The target is the UPF0102 protein A3738_15885 from an unclassified Oleiphilus.

Target sequence: MNNKGTKYERLAEKHLLKNGLKLIARNYSCRLGEIDLIMRDHHAIVFVEVRYRKTDTFGSAQESINNPKQAKLVKTALLYMQQHKLFDSTCRFDTVTFDTHECKQPINWIKSAFGAH

Starting nanobody, numbered sequentially along the chain: QVQLVESGGGLVQAGGSLRLSCAASGRTSSLIGMGWFRQAQGKEREFVATIILVIDTTYYTNSVKGRFTISRDDATNTVYLQMNSLKPEDTAIYYCAAQRFPYRIRFTGESTYNYWGQGTQVTVSS

All structures and binding effects described here are computed, not measured.

The first variant changes Y to Q at position 103 and T to Y at position 108, both in the binder's CDR3. Y103 rests against target S112, while T108 hydrogen-bonds to target D88. The variant comes out far behind in the prediction, so the starting design remains the parent sequence, the best so far and the base for further changes. No reliable pose emerges. A bulky ring may fit poorly where a small hydroxyl group met D88, though either change could be responsible.

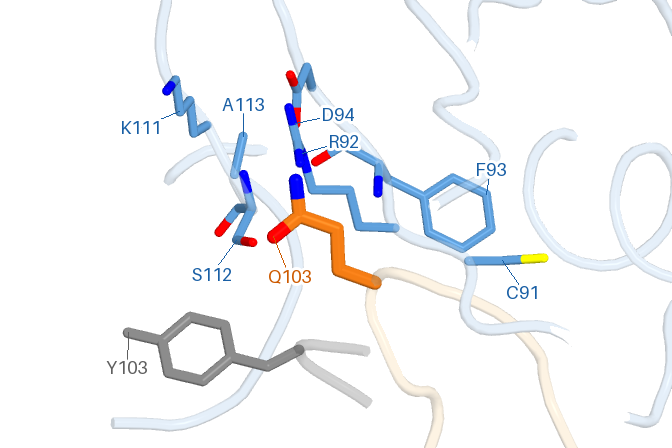
Y to Q at position 103, overlaid on the parent's pose near target K111 and S112, with the old side chain gray, the new one orange and target residues blue. These views use one predicted model apiece and draw its polar contacts as dashes; the description keeps to bonds found in a majority of the models.

Next come S to N at position 29 in CDR1 and I to F at position 52 in CDR2. S29 has no lasting target contact, and I52 lies against target F87. The pair is predicted to bind more weakly and is dropped. F52 still meets F87 and N29 stays free, so the contacts do not explain the loss.

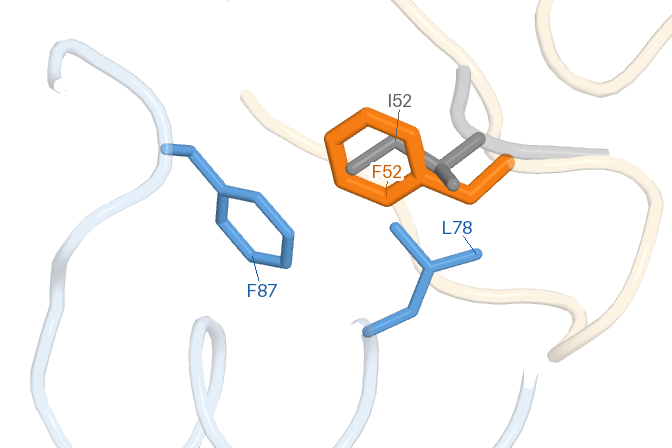
I to F at position 52, with target L78 and F87.

Two threonines change together: T to V at position 57 and T to V at position 108. They hydrogen-bond to target Q82 and D88, respectively. Predicted affinity decreases, and the parent stays. Valine has threonine's shape without its hydroxyl, so both residues keep touching their partners but lose the hydrogen bonds. Binder F107 also loses its backbone bond to target F87. The missing hydroxyls are a plausible cause, though their shares cannot be separated.

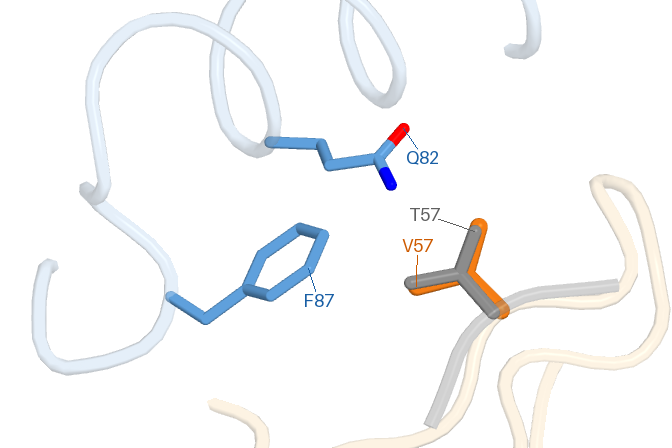
T to V at position 57, with target Q82 and F87.

The following variant makes Y to F at position 59 and F to L at position 101. Y59 contacts target F87, and F101 sits against target V74, F114 and G115. This combination is computed to be unfavorable and is set aside. F59 keeps its contact, while L101 trades F114 for F93 and bonds to the backbone of target A116. Elsewhere, binder R106 loses its bond to the target's D88 backbone. That may contribute, but neither change can be singled out.

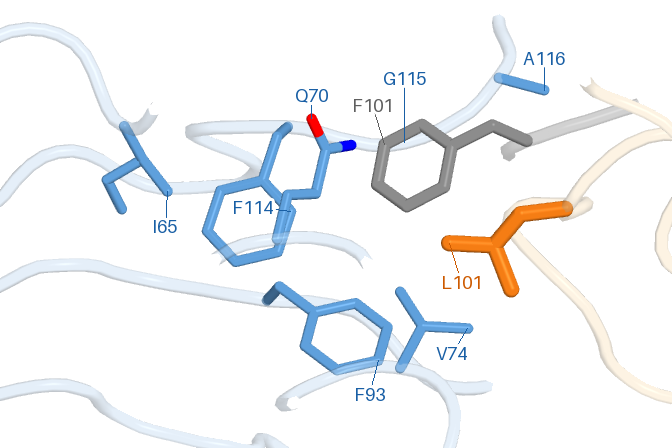
F to L at position 101, with target V74, F93, F114, G115 and A116.

Within CDR3, the next changes are P to N at position 102 and R to E at position 104. P102 only grazes target F114 and G115, and R104 leans on target T90. The variant is predicted to bind more tightly and becomes the parent sequence. N102 remains peripheral, E104 still meets T90, and binder I55 gains contact with target K75 and Q82. Glutamate may suit the neighborhood of target R92 better than arginine does, although no salt bridge appears. Removing proline could also let the loop settle differently.

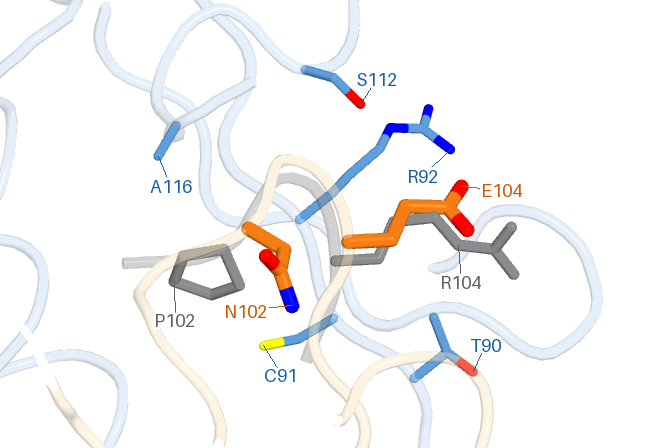
R to E at position 104 and P to N at position 102, with target T90, C91, R92, S112 and A116.

The new parent receives I to S at position 105 and T to K at position 108. I105 touches target C91 and pairs with its backbone, while T108 bonds to target D88. These changes are predicted to destabilize the complex severely and are discarded. The model finds no dependable pose. Serine gives up hydrophobic bulk, and lysine, despite a charge that complements D88, may be too long to replace threonine.

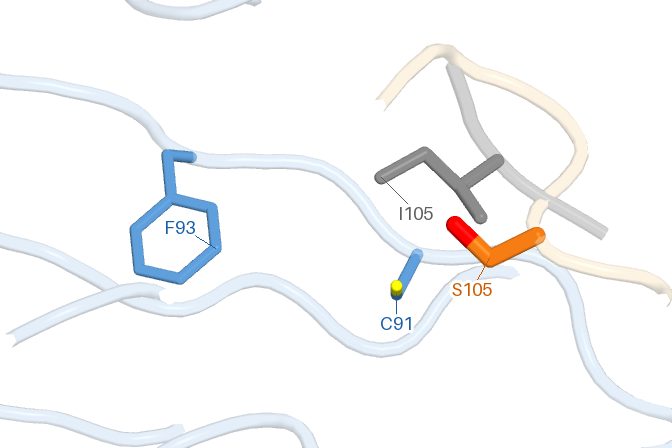
I to S at position 105, with target C91 and F93.

Another variant combines I to P at position 52 with R to Y at position 106. I52 contacts target F87. R106 forms a salt bridge with target D88, bonds to its backbone and touches S89 and T90. Predicted affinity decreases sharply, leaving the parent in place. Y106 lies against the same target loop but makes neither polar interaction. P52 still touches F87, though binder I55 loses target L79 and Q82. Both the lost charge pairing and a proline-distorted CDR2 could contribute.

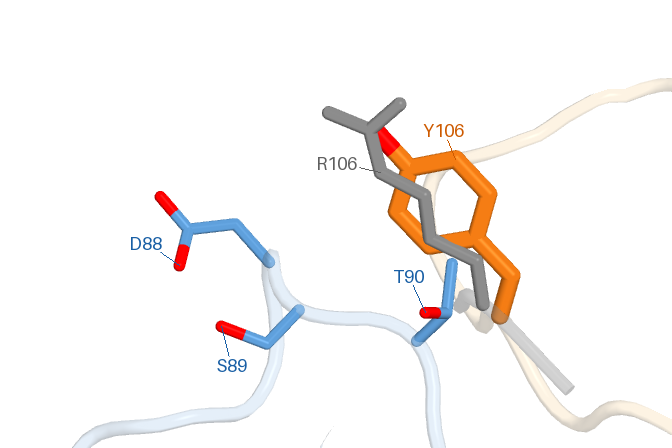
R to Y at position 106, with target D88, S89 and T90.

Now I to L at position 32 accompanies F to L at position 101. I32 brushes target I65. In this parent, F101 contacts target S64, V74, F93, F114 and G115 and bonds to the A116 backbone. The variant comes out ahead in the prediction and is the new parent. L32 lightly touches I65 and V74, while L101 keeps V74, F93, F114 and the backbone bond. Binder Y103 gains a backbone hydrogen bond to target S112. Since L101 also appeared in a losing variant, its value may depend on its surroundings, or the accompanying changes may decide both results.

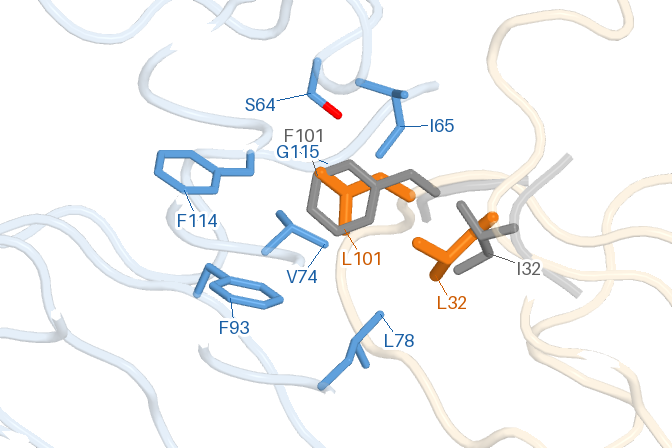
F to L at position 101 and I to L at position 32, with target I65, V74, F93 and F114.

The next pair is N to P at position 102, restoring the original residue, and Y to D at position 103. N102 skims target G115 and A116, while Y103 bonds through its backbone to target S112 and touches H117. The variant is predicted to bind more weakly and is not kept. D103 retains S112 but loses H117, and P102 grazes only G115. The loop may tolerate the returning proline or the added negative charge poorly.

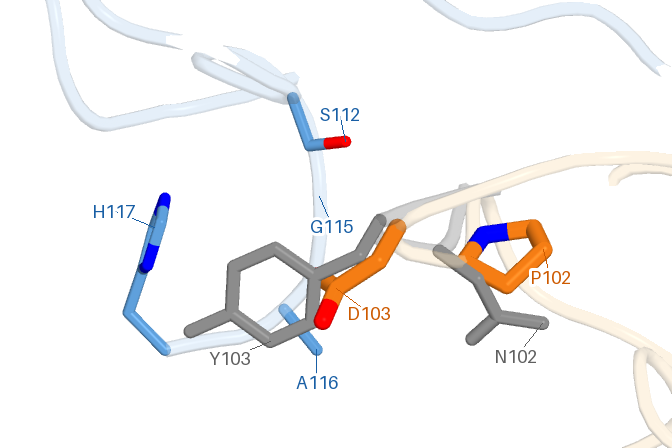
Y to D at position 103 and N to P at position 102, with target S112, G115, A116 and H117.

Position 103 changes again, with Q to L at position 99 and Y to R at position 103. Q99 has no persistent target contact, and Y103 meets target S112 and H117. Together they are predicted to stabilize the complex, and both are carried forward. R103 keeps the backbone bond and contact with S112 but not H117, while L99 stays off the target. No new contact explains the gain, which might instead reflect how CDR3 is supported.

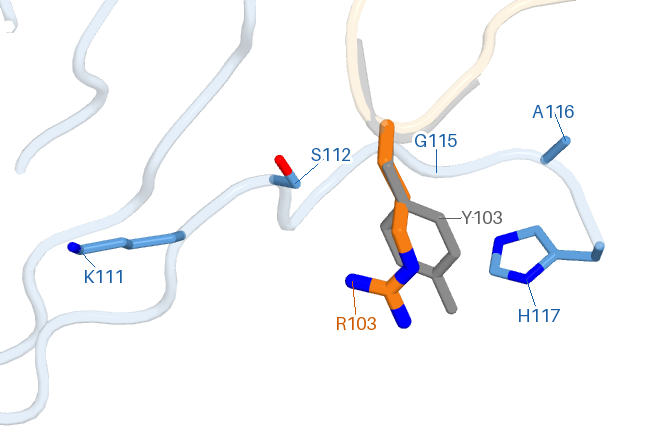
Y to R at position 103, with target K111, S112 and H117.

L to N at position 31 and E to P at position 110 then alter two binder residues with no steady hold on the target. Predicted affinity is essentially unchanged, so the parent stays. Neither replacement engages the target, which probably explains the tolerance.

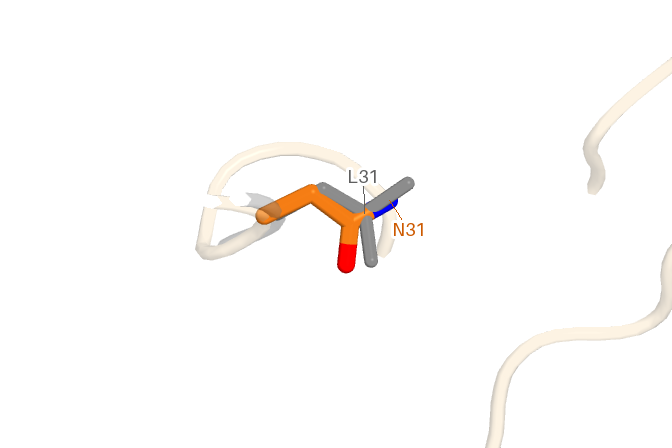
L to N at position 31, with no target residue near enough to draw.

The following changes are V to L at position 54 and F to D at position 107. V54 touches target K75, while F107 nestles against target L78 and F87 and pairs with the F87 backbone. The variant is computed to be strongly unfavorable and is dropped. No convincing pose remains. Putting a carboxylate against a hydrophobic patch is the likelier cause, since burying a charge costs it its surrounding water, but L54 is not tested alone.

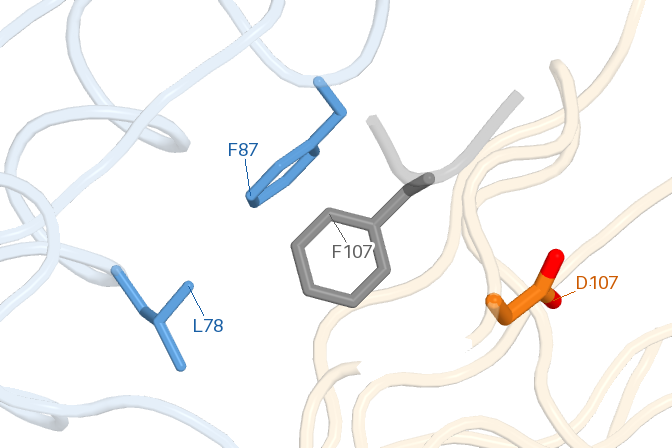
F to D at position 107, overlaid on the parent's pose beside target L78 and F87.

Next, the binder takes T to S at position 57 and S to E at position 111. T57 bonds to target Q82 and touches F87, whereas S111 makes no regular contact. The variant comes out level in the prediction and is not adopted. S57 loses the packing but keeps the hydrogen bond, and E111 stays free. The hydroxyl seems to matter more than the methyl group.

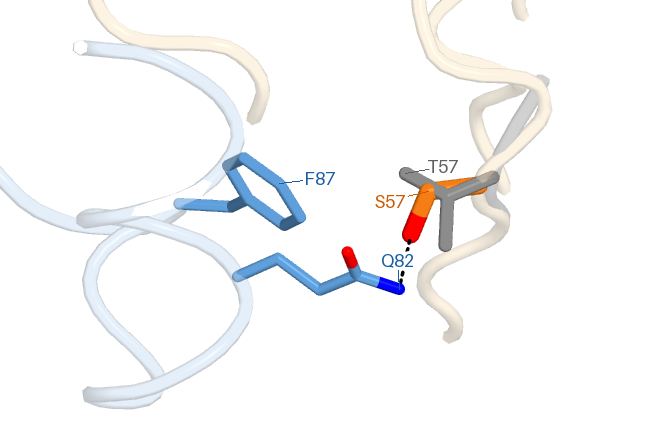
T to S at position 57, with target Q82 and F87.

T to S at position 57 recurs, alongside T to S at position 112. The former threonine meets target Q82 and F87, and the latter has no steady partner. Predicted binding hardly moves, and the parent is retained. S57 bonds to and touches Q82, again suggesting that serine suffices, while binder S112 remains off the interface.

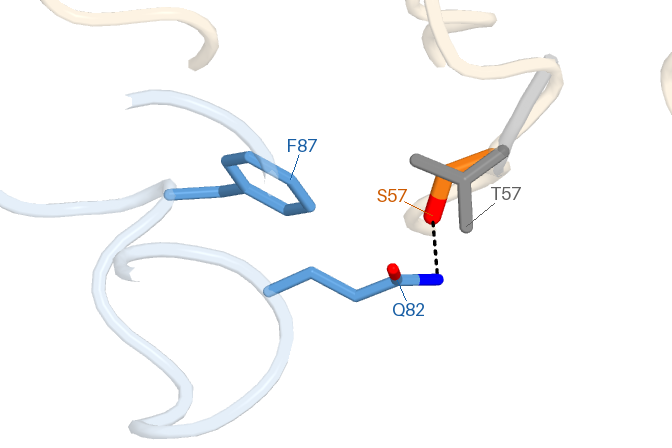
T to S at position 57, beside target Q82 and F87.

A further variant pairs G to A at position 33 with T to S at position 57. G33 makes no lasting contact, unlike T57 with target Q82 and F87. The computed effect is neutral, so nothing is carried forward. Here S57 preserves all of threonine's contacts, and A33 adds none.

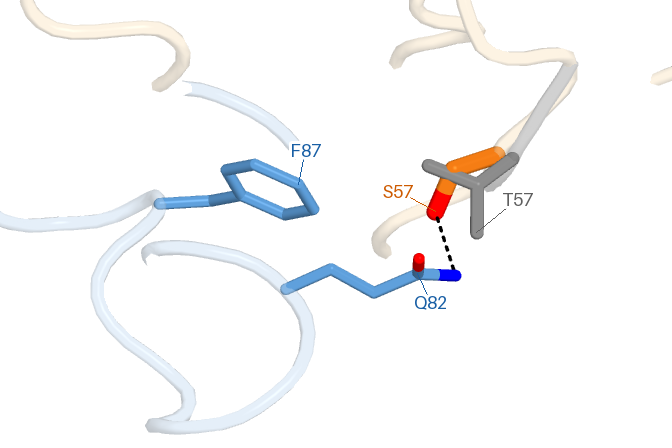
T to S at position 57, near target Q82 and F87.

S to E at position 111 and T to S at position 112 now appear together, at binder sites lacking steady target contacts. The variant is predicted to bind about as tightly as the parent, which stays. Both residues remain uninvolved. Binder R106 loses its bond to the target's D88 backbone, so that bond alone seems dispensable.

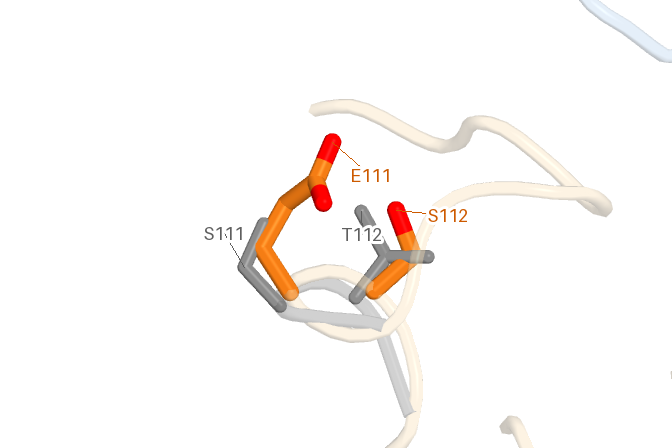
S to E at position 111 and T to S at position 112, with no target residue close enough to draw.

Then come R to A at position 103 and N to Q at position 114. R103 touches target S112 and bonds to it through its own backbone, while binder N114 has no stable partner. Predicted affinity holds steady, and the parent is kept. A103 loses the packing but preserves the bond, and Q114 stays free. The arginine side chain therefore appears to contribute little.

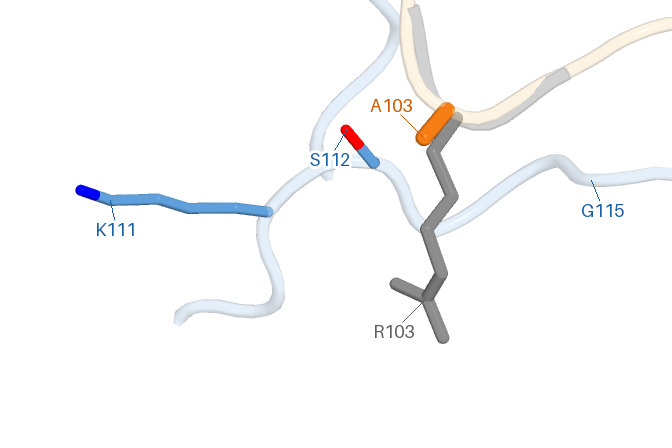
R to A at position 103, with target K111, S112 and G115.

CDR3 also takes L to Q at position 101 and I to V at position 105. L101 contacts target V74, F93 and F114 and bonds to the A116 backbone, while I105 pairs with the backbone of target C91. The variant comes out even in the prediction and does not replace the parent. Q101 shifts to target G115 and A116 and bonds to the H117 backbone. V105 keeps its bond and touches target F114, whose backbone now pairs with binder N102. These gains may offset the lost hydrophobic contacts and binder R103's release of target S112.

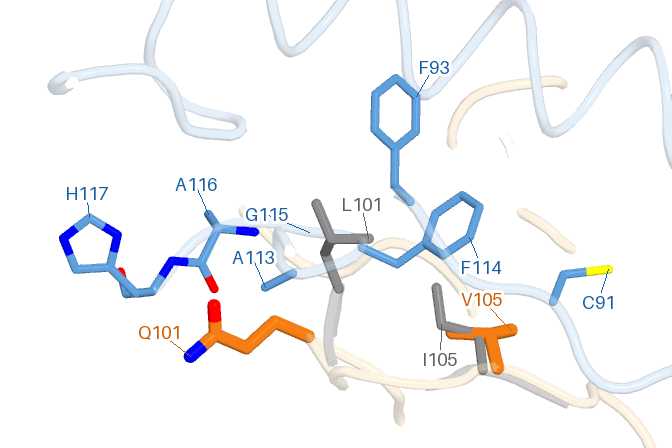
L to Q at position 101 and I to V at position 105, with target C91, F93, F114, A116 and H117.

The best design overall carries I to L at position 32, Q to L at 99, F to L at 101, P to N at 102, Y to R at 103 and R to E at 104. It is predicted to bind far more tightly than the starting design, with a confidently modelled interface.

Final sequence: QVQLVESGGGLVQAGGSLRLSCAASGRTSSLLGMGWFRQAQGKEREFVATIILVIDTTYYTNSVKGRFTISRDDATNTVYLQMNSLKPEDTAIYYCAALRLNREIRFTGESTYNYWGQGTQVTVSS

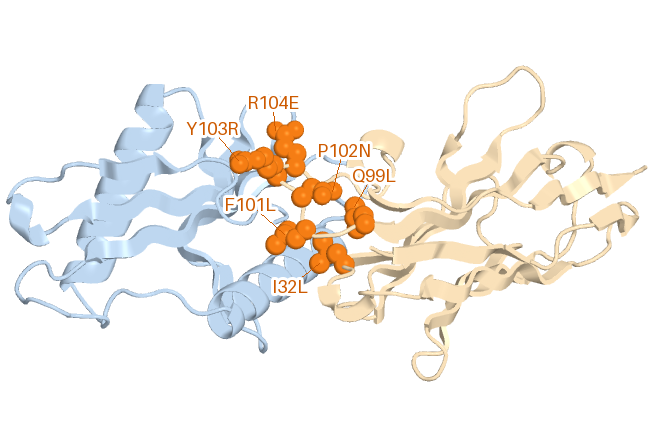
The final complex, with the target pale blue, the binder pale orange and side chains that differ from the start as orange spheres.

For this target, the predictions favor hydrophobic cover over L78, L79 and F87, supplied by binder I52, I55, Y59 and F107. They favor a small hydroxyl-bearing residue at binder position 57 for target Q82, and binder R106 and T108 for target D88. Binder position 105 pairs with the target's C91 backbone and accepts isoleucine or valine. Leucine at 101 covers target V74, F93 and F114, although glutamine can find other contacts. Position 103 seems to work mainly through its backbone, with N102 and E104 favored as a pair around it.

The predictions argue against charge at binder position 107, losing the arginine at 106, replacing T108, removing the hydroxyl at 57, serine at 105, and proline or phenylalanine at 52. Each of these warnings comes from paired changes, so the blame on any single position remains an inference.